# Shaping a minibinder against a NUDIX hydrolase

The starting design is a helical minibinder of 71 residues, and its target is a NUDIX hydrolase from Burkholderiales.

Target sequence: MAIETPQGLLKLISYVGVRRAGRLLIVRYDTPPNPDKPGWWIPAPEAAYGEDPLEVAARELSRLGYDDVMPRVVDVESFPVGERNWHVVVHCLAEVHADPQPGAGIAQWRWCSEAELPEAAEFAHKRWEQALARRLIRFGAA

Starting binder: SPFDDDTPEGKERRKRRLAAFEIIADMARQWPKLSPGAQRQPRILLRIARALQGYPLVAEAAERAGIDPDQ

Computed backbone of the complex, before any changes:
Amino acid sequence: MAIETPQGLLKLISYVGVRRAGRLLIVRYDTPPNPDKPGWWIPAPEAAYGEDPLEVAARELSRLGYDDVMPRVVDVESFPVGERNWHVVVHCLAEVHADPQPGAGIAQWRWCSEAELPEAAEFAHKRWEQALARRLIRFGAA
Amino acid sequence: SPFDDDTPEGKERRKRRLAAFEIIADMARQWPKLSPGAQRQPRILLRIARALQGYPLVAEAAERAGIDPDQ
């Protein structure tokens, strides 16, 4: 649910990087969360009013089968959407050591190194999402 | 830094990060108008800003609103 502010509606989203041995999890949904955004996704649950984006990320990790994994915040961005709306996206990262066991709704998943990432056009959020995936893979690497 | 380089993309990312901190500051300024449950939101976002070393950009708004991010 969007958060009302004097400047407009705020949408708060957790992008949940799930990383294993230098590879990032990307998913393809049976029905995309936004019907205009087919393709590969980094899981991106929306925070409800008053929710902590890290708790939202942890809930998404649990939905993927990771019940004892603590995500960390690695960046935040904001951009306008139309005249009166803003998205604030919190980039989260979690290290895992097993394949996901996702519930219903995920049609495909794969682990991608930087070299294995699909082309930007194949991501639901195109170049921005591909660039985010690249940064999440690289975070903390020497 | 490879994460925060001076390429056009890196500069745009830094602008979007700054824009996020400004929105967090705006939410802190709205704190007196928020319902008691909604006051949790700016506190959480201020903790995120601090974790990302962005708190100096939002500190004035938090102080004026009387918000302690750690409570």

All structures and binding effects described here are predicted by computation rather than measured in a laboratory.

The binder's first helix lies along the target strand running from Val73 to Phe79, with binder Arg16 and Arg17 forming salt bridges to target Glu77 and Asp75. The second helix meets the target loop around Gly50, while binder Phe3 rests near target Arg135 and Phe139. Below, residues belong to the binder unless marked as the target's.

1. The first round puts lysine in place of Arg17, which pairs with target Asp75, and leucine in place of Ile44, which touches target Asp52. If tested, this variant should come out far behind the starting design. Both contacts survive, so they do little to explain the drop, although Phe3 leaves target Asp75.

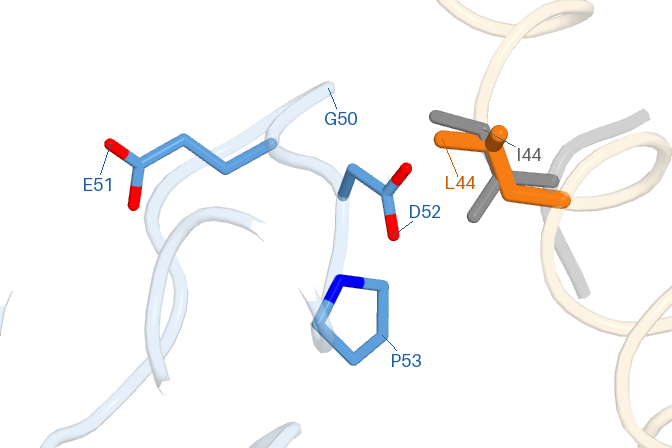
Leucine (orange) in place of Ile44 (gray), with target Gly50, Glu51, Asp52 and Pro53 in blue. In every panel, a dashed line is a polar contact in that particular model; the text follows the consensus of the predictions, so the two can differ.

2. Next come serine in place of Thr7, which has no lasting target contact, and glutamine in place of Ala19, which grazes target Ser78. The binder is predicted to outperform the starting design and becomes the current lead. Gln19 lies against target Ser78 and Trp86, and Pro2 gains contacts around target Arg135. Glutamine's longer reach may help, but neither mutation is tried alone.

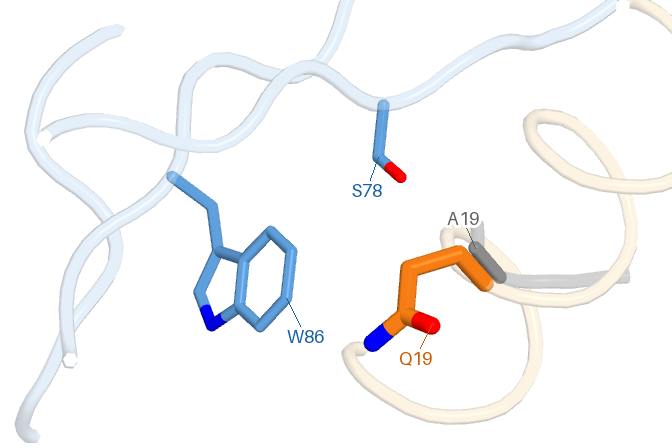
Glutamine in place of Ala19, beside target Ser78 and Trp86.

3. This round tries tyrosine in place of Phe3, which nestles among target Leu132, Leu136 and Phe139, and isoleucine in place of Arg16, which engages target Glu77, Ser78 and Phe79. The binder is expected to bind far less avidly. Tyr3 misses both leucines, and Ile16 loses the salt bridge and backbone hydrogen bonds. A short, uncharged side chain probably replaces arginine poorly, though either mutation could contribute.

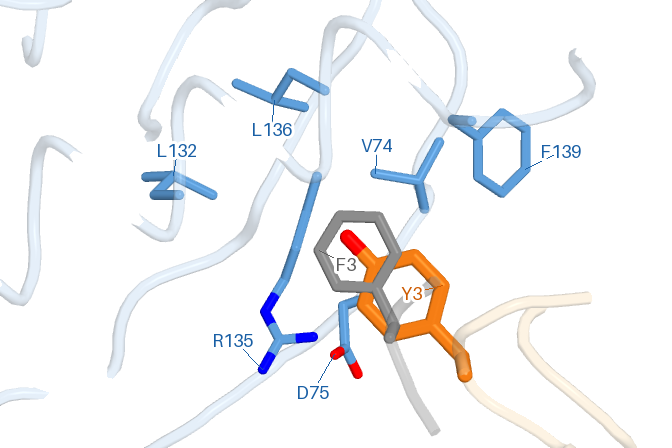
Tyrosine in place of Phe3, near target Leu132, Arg135, Leu136 and Phe139.

4. Leucine goes in place of Ile23, which sits against target Trp86 and Val88. When it is introduced, predicted binding is weakened. Leu23 keeps target Trp86 but trades target Val88 for Gln7, suggesting that this hydrophobic patch is sensitive to shape even when side-chain size is unchanged.

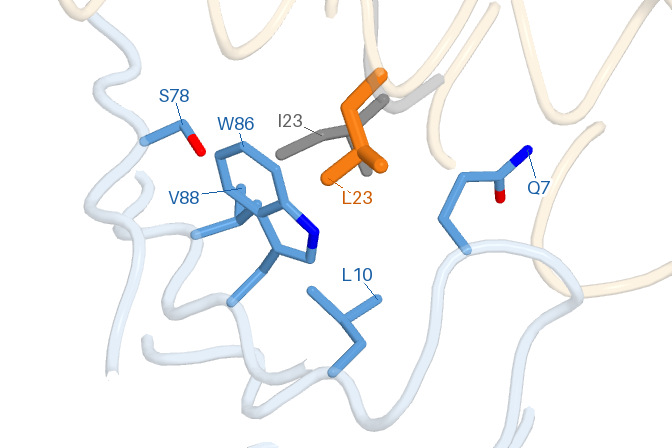
Leucine in place of Ile23, with target Gln7, Trp86 and Val88.

5. Leucine in place of Pro42 changes a second-helix position with no lasting target contact. Modelled recognition of the target improves, and this variant becomes the current lead. Leu42 also stays off the target, but Ser35 gains a hydrogen bond to target Tyr49. The benefit is presumably indirect, perhaps because removing proline lets the helix settle differently.

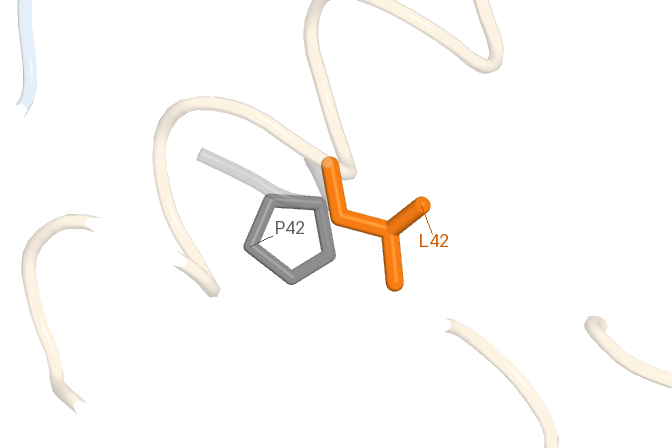
Leucine in place of Pro42, with no target residue close enough to draw.

6. This round combines leucine in place of Phe3, which touches target Val74, Asp75, Arg135 and Phe139, with leucine in place of Gln41, which hydrogen-bonds to the backbone of target Ala48, Gly50 and Glu51. The predicted verdict is a loss. Leu3 gives up target Asp75, and Leu41 touches only target Ile3. Leucine's side chain cannot hydrogen-bond, so releasing the target loop is a plausible cost.

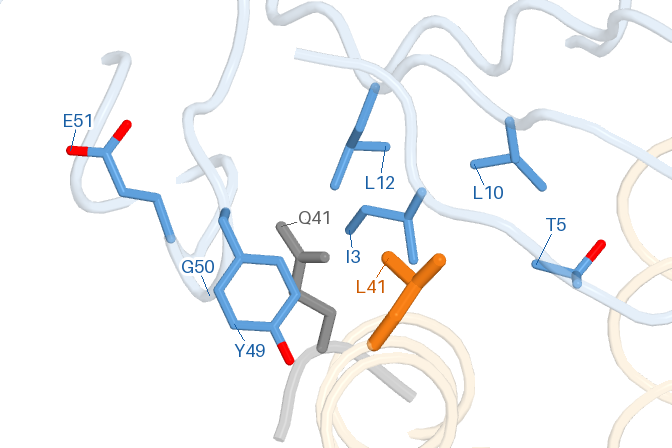
Leucine in place of Gln41, near target Ile3, Gly50 and Glu51.

7. Glutamine goes in place of both Arg17, the partner of target Asp75, and Ile48, which touches target Val73 and Val90. If tested, the pair should come out behind the current lead. Gln17 reduces the salt bridge to a hydrogen bond, and Gln48 loses target Val90. Lost charge, a polar group on a greasy surface, or both may be responsible.

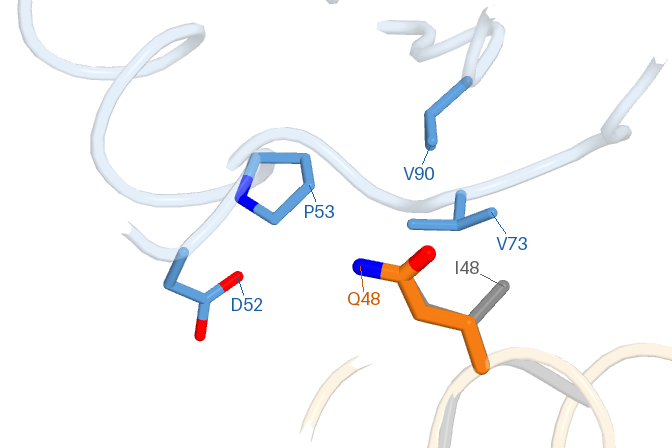
Glutamine in place of Ile48, with target Pro53, Val73 and Val90.

8. Leucine in place of Phe3, between the target's strand and helix, now accompanies aspartate in place of Tyr55, which lies off the interface. The binder is predicted to perform like the current lead, which is retained. Leu3 keeps only target Arg135, while Arg13 gains a salt bridge to target Glu77. Position 3 seems more tolerant than its many contacts suggest.

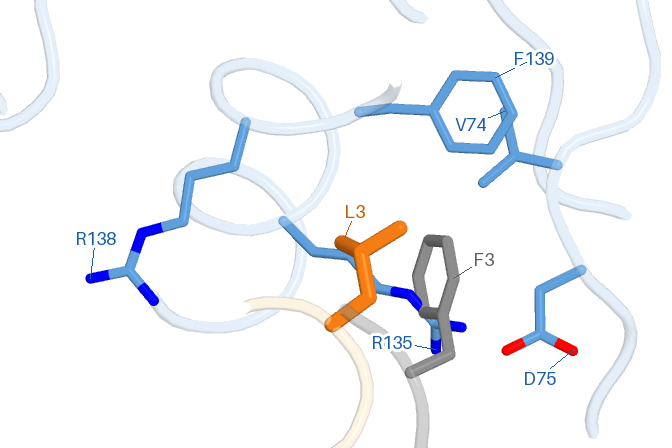
Leucine in place of Phe3, near target Val74, Asp75, Arg135 and Phe139.

9. Here glutamine stands in place of Arg16, the partner of target Glu77, and asparagine in place of Leu52, which covers target Val73 through Val76. The binder is expected to bind far less avidly. It cannot be placed reliably on the target, so there are no new contacts to read. Disturbing a charged and a hydrophobic anchor on the same strand may be too much.

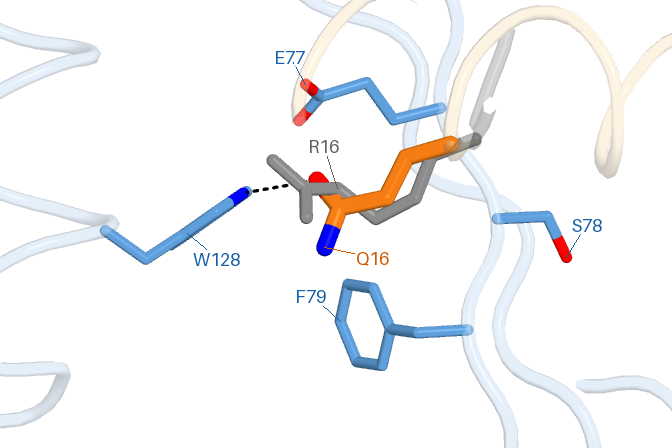
Glutamine in place of Arg16, with target Glu77, Ser78 and Phe79.

10. Tyrosine in place of Phe3, beside target Arg135 and Phe139, comes with asparagine in place of Ile44, which touches target Asp52 and Pro53. Predicted binding is essentially unchanged, and neither is kept. Both preserve the old contacts, and Asn44 adds a hydrogen bond to the backbone of target Gly50. Tyrosine's apparent acceptability points toward Ile16 as the likelier problem in round 3.

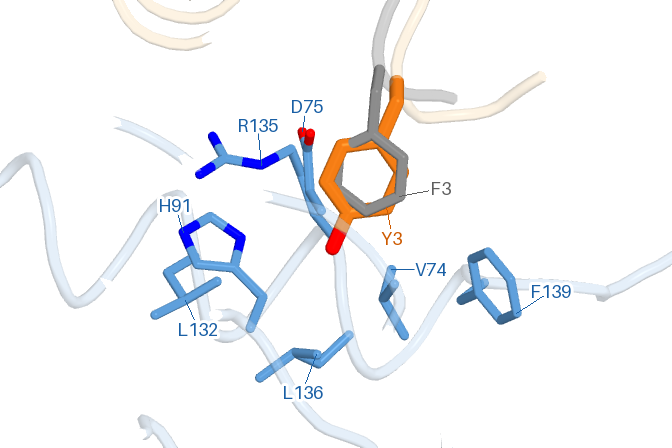
Tyrosine in place of Phe3, with target Val74, Asp75, Arg135 and Phe139.

11. Leucine in place of Gln41, the hydrogen-bond partner of the target loop, is now tried alone. Modelled recognition is poorer than in the current lead. Leu41 reaches target Ile3 and Leu10, but the loop bonds disappear and Ser35 releases target Tyr49. The hydrophobic contacts apparently cannot repay the polar ones.

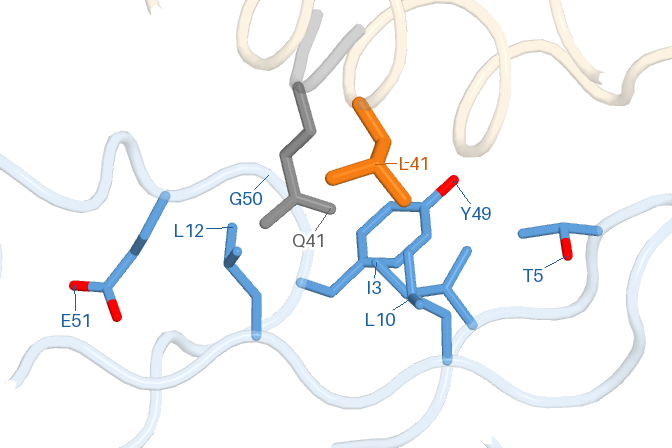
Leucine in place of Gln41, among target Ile3, Leu10, Tyr49 and Gly50.

12. Valine goes in place of Ile23, against target Trp86 and Val88, and tyrosine in place of Gly37, whose backbone hydrogen-bonds to target Tyr49. The computed verdict is a loss. Val23 keeps both neighbours, whereas Tyr37 loses the bond and only brushes target Gly50. A bulky ring may fit badly here, though the smaller valine could also contribute.

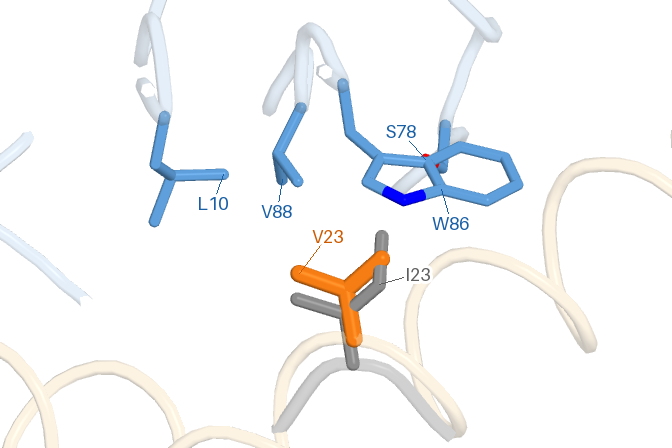
Valine in place of Ile23, beside target Trp86 and Val88.

13. This round puts asparagine in place of Gln41, bonded to the target loop, and arginine in place of Ile44, against target Asp52 and Pro53. If tested, the variant should come out ahead, and it becomes the current lead. Asn41 preserves the loop hydrogen bonds while touching target Ile3, and Arg44 forms a salt bridge with target Asp52. Adding a complementary charge while keeping those bonds probably helps, but the credit belongs to the pair.

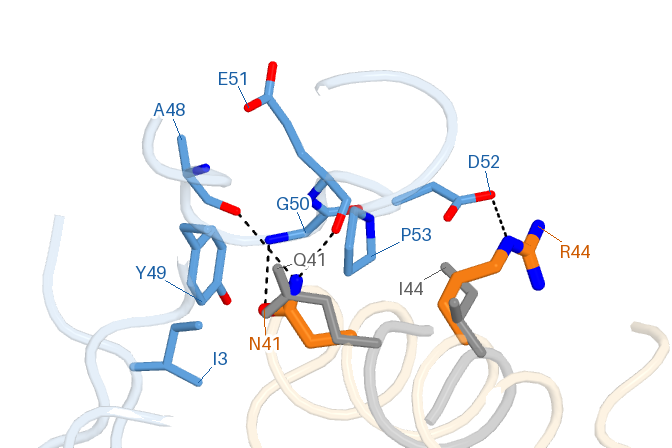
Asparagine in place of Gln41 and arginine in place of Ile44, with target Ile3 and Ala48 through Pro53.

14. Leucine in place of Asn41 changes the residue now bonded to target Ala48, Gly50 and Glu51. The binder is predicted to underperform the current lead by a wide margin. Leu41 retains only target Ile3, and Ser35 again loses target Tyr49, strengthening the inference that this loop needs a polar partner.

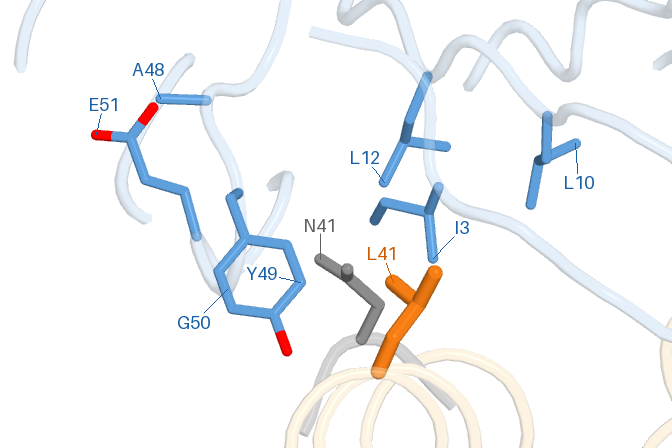
Leucine in place of Asn41, near target Ile3, Ala48, Gly50 and Glu51.

15. Aspartate goes in place of Glu9, which pairs with target Arg135, and phenylalanine in place of Arg17, which pairs with target Asp75. The binder is expected to bind much less avidly. Asp9 makes no lasting contact, Phe17 rests on target Val76, and Phe3 loses several neighbours. Breaking both salt bridges is the likely cause.

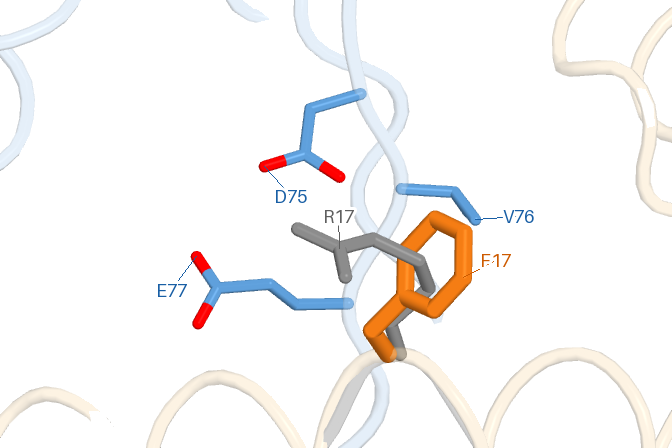
Phenylalanine in place of Arg17, with target Asp75, Val76 and Glu77.

16. Valine in place of Asp26, which skims target Gln7, joins glutamine in place of Ile48, which touches target Pro53, Val73 and Val90. When they are introduced, predicted binding is greatly weakened. Val26 leans on target Gln7, while Gln48 exchanges target Pro53 and Val90 for Leu54. As in round 7, polarity at position 48 is a suspect, though it is not isolated.

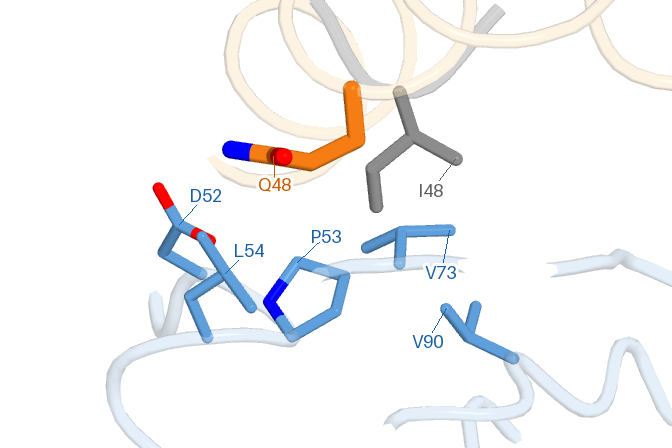
Glutamine in place of Ile48, among target Pro53, Leu54, Val73 and Val90.

17. Leucine goes in place of Asp26, at the fringe of target Gln7. Modelled recognition about equals that of the current lead, which stands. Leu26 makes fuller contact with that glutamine, but some contacts elsewhere lapse. This edge position seems to gain little from hydrophobicity.

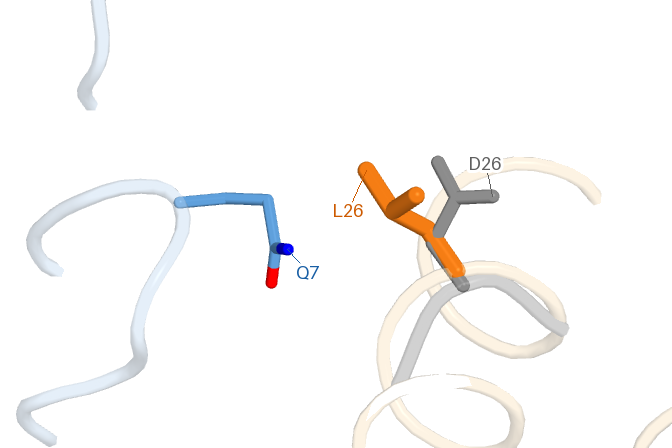
Leucine in place of Asp26, beside target Gln7.

18. Tyrosine goes in place of Ile48, against target Pro53, Val73 and Val90. The predicted verdict is a loss. Tyr48 keeps those neighbours, adds target Leu54 and hydrogen-bonds to target Asp52, yet Arg16 loses a hydrogen bond to target Ser78 and Asn41 leaves target Ile3. The larger ring may win local contacts at the expense of the overall fit.

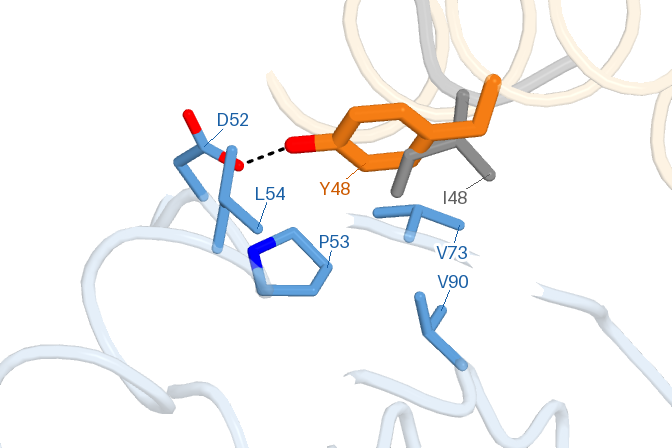
Tyrosine in place of Ile48, with target Asp52, Pro53, Leu54, Val73 and Val90.

19. Arginine goes in place of Gln19, which in the current lead only grazes target Ser78. If tested, it should come out level, and it is not kept. Arg19 reaches target Ser78 and Trp86, but Arg16 and Ala20 each lose a backbone hydrogen bond to that serine, so gains and losses may cancel.

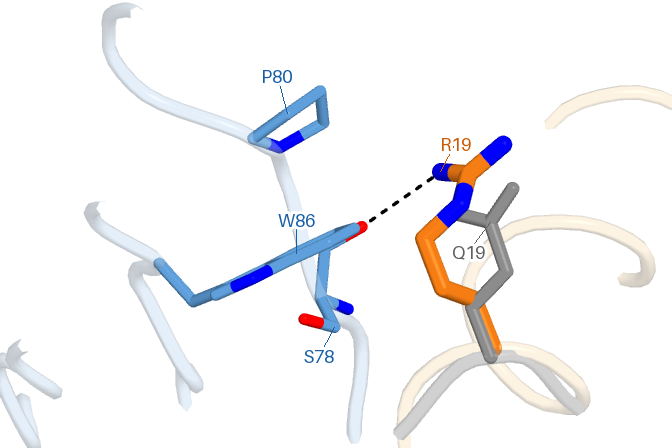
Arginine in place of Gln19, near target Ser78, Pro80 and Trp86.

The best design overall comes from round 13 and is predicted to be far better than the start. It carries serine in place of Thr7, glutamine in place of Ala19, asparagine in place of Gln41, leucine in place of Pro42 and arginine in place of Ile44.

Final binder: SPFDDDSPEGKERRKRRLQAFEIIADMARQWPKLSPGAQRNLRRLLRIARALQGYPLVAEAAERAGIDPDQ

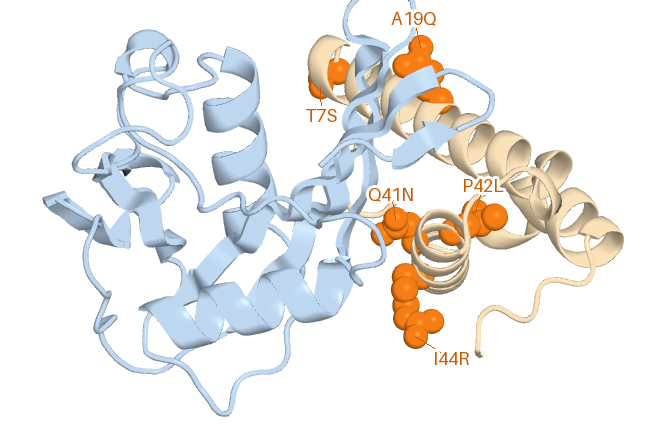
The final complex, with the target pale blue, the binder pale orange and the side chains that differ from the start as orange spheres.

Along the target's strand, the predictions favor arginines at binder positions 16 and 17, facing target Glu77 and Asp75, and hydrophobic Leu52. Every variant that replaces one of these fares worse, although always alongside a second mutation. They also favor isoleucine at position 23, against target Trp86 and Val88, and at position 48, against target Pro53, Val73 and Val90.

At the target loop, the predictions favor an amide side chain at position 41 to hydrogen-bond with the backbone, and the best combination is Asn41 with Arg44 opposite target Asp52. Leucine is preferred to proline at position 42, while positions 3, 19 and 26 appear to allow some variation. The clearest choices to avoid are leucine at 41 or 23 and tyrosine at 48. Paired mutations also caution against glutamine at 48, a bulky residue at 37 and shortening Glu9.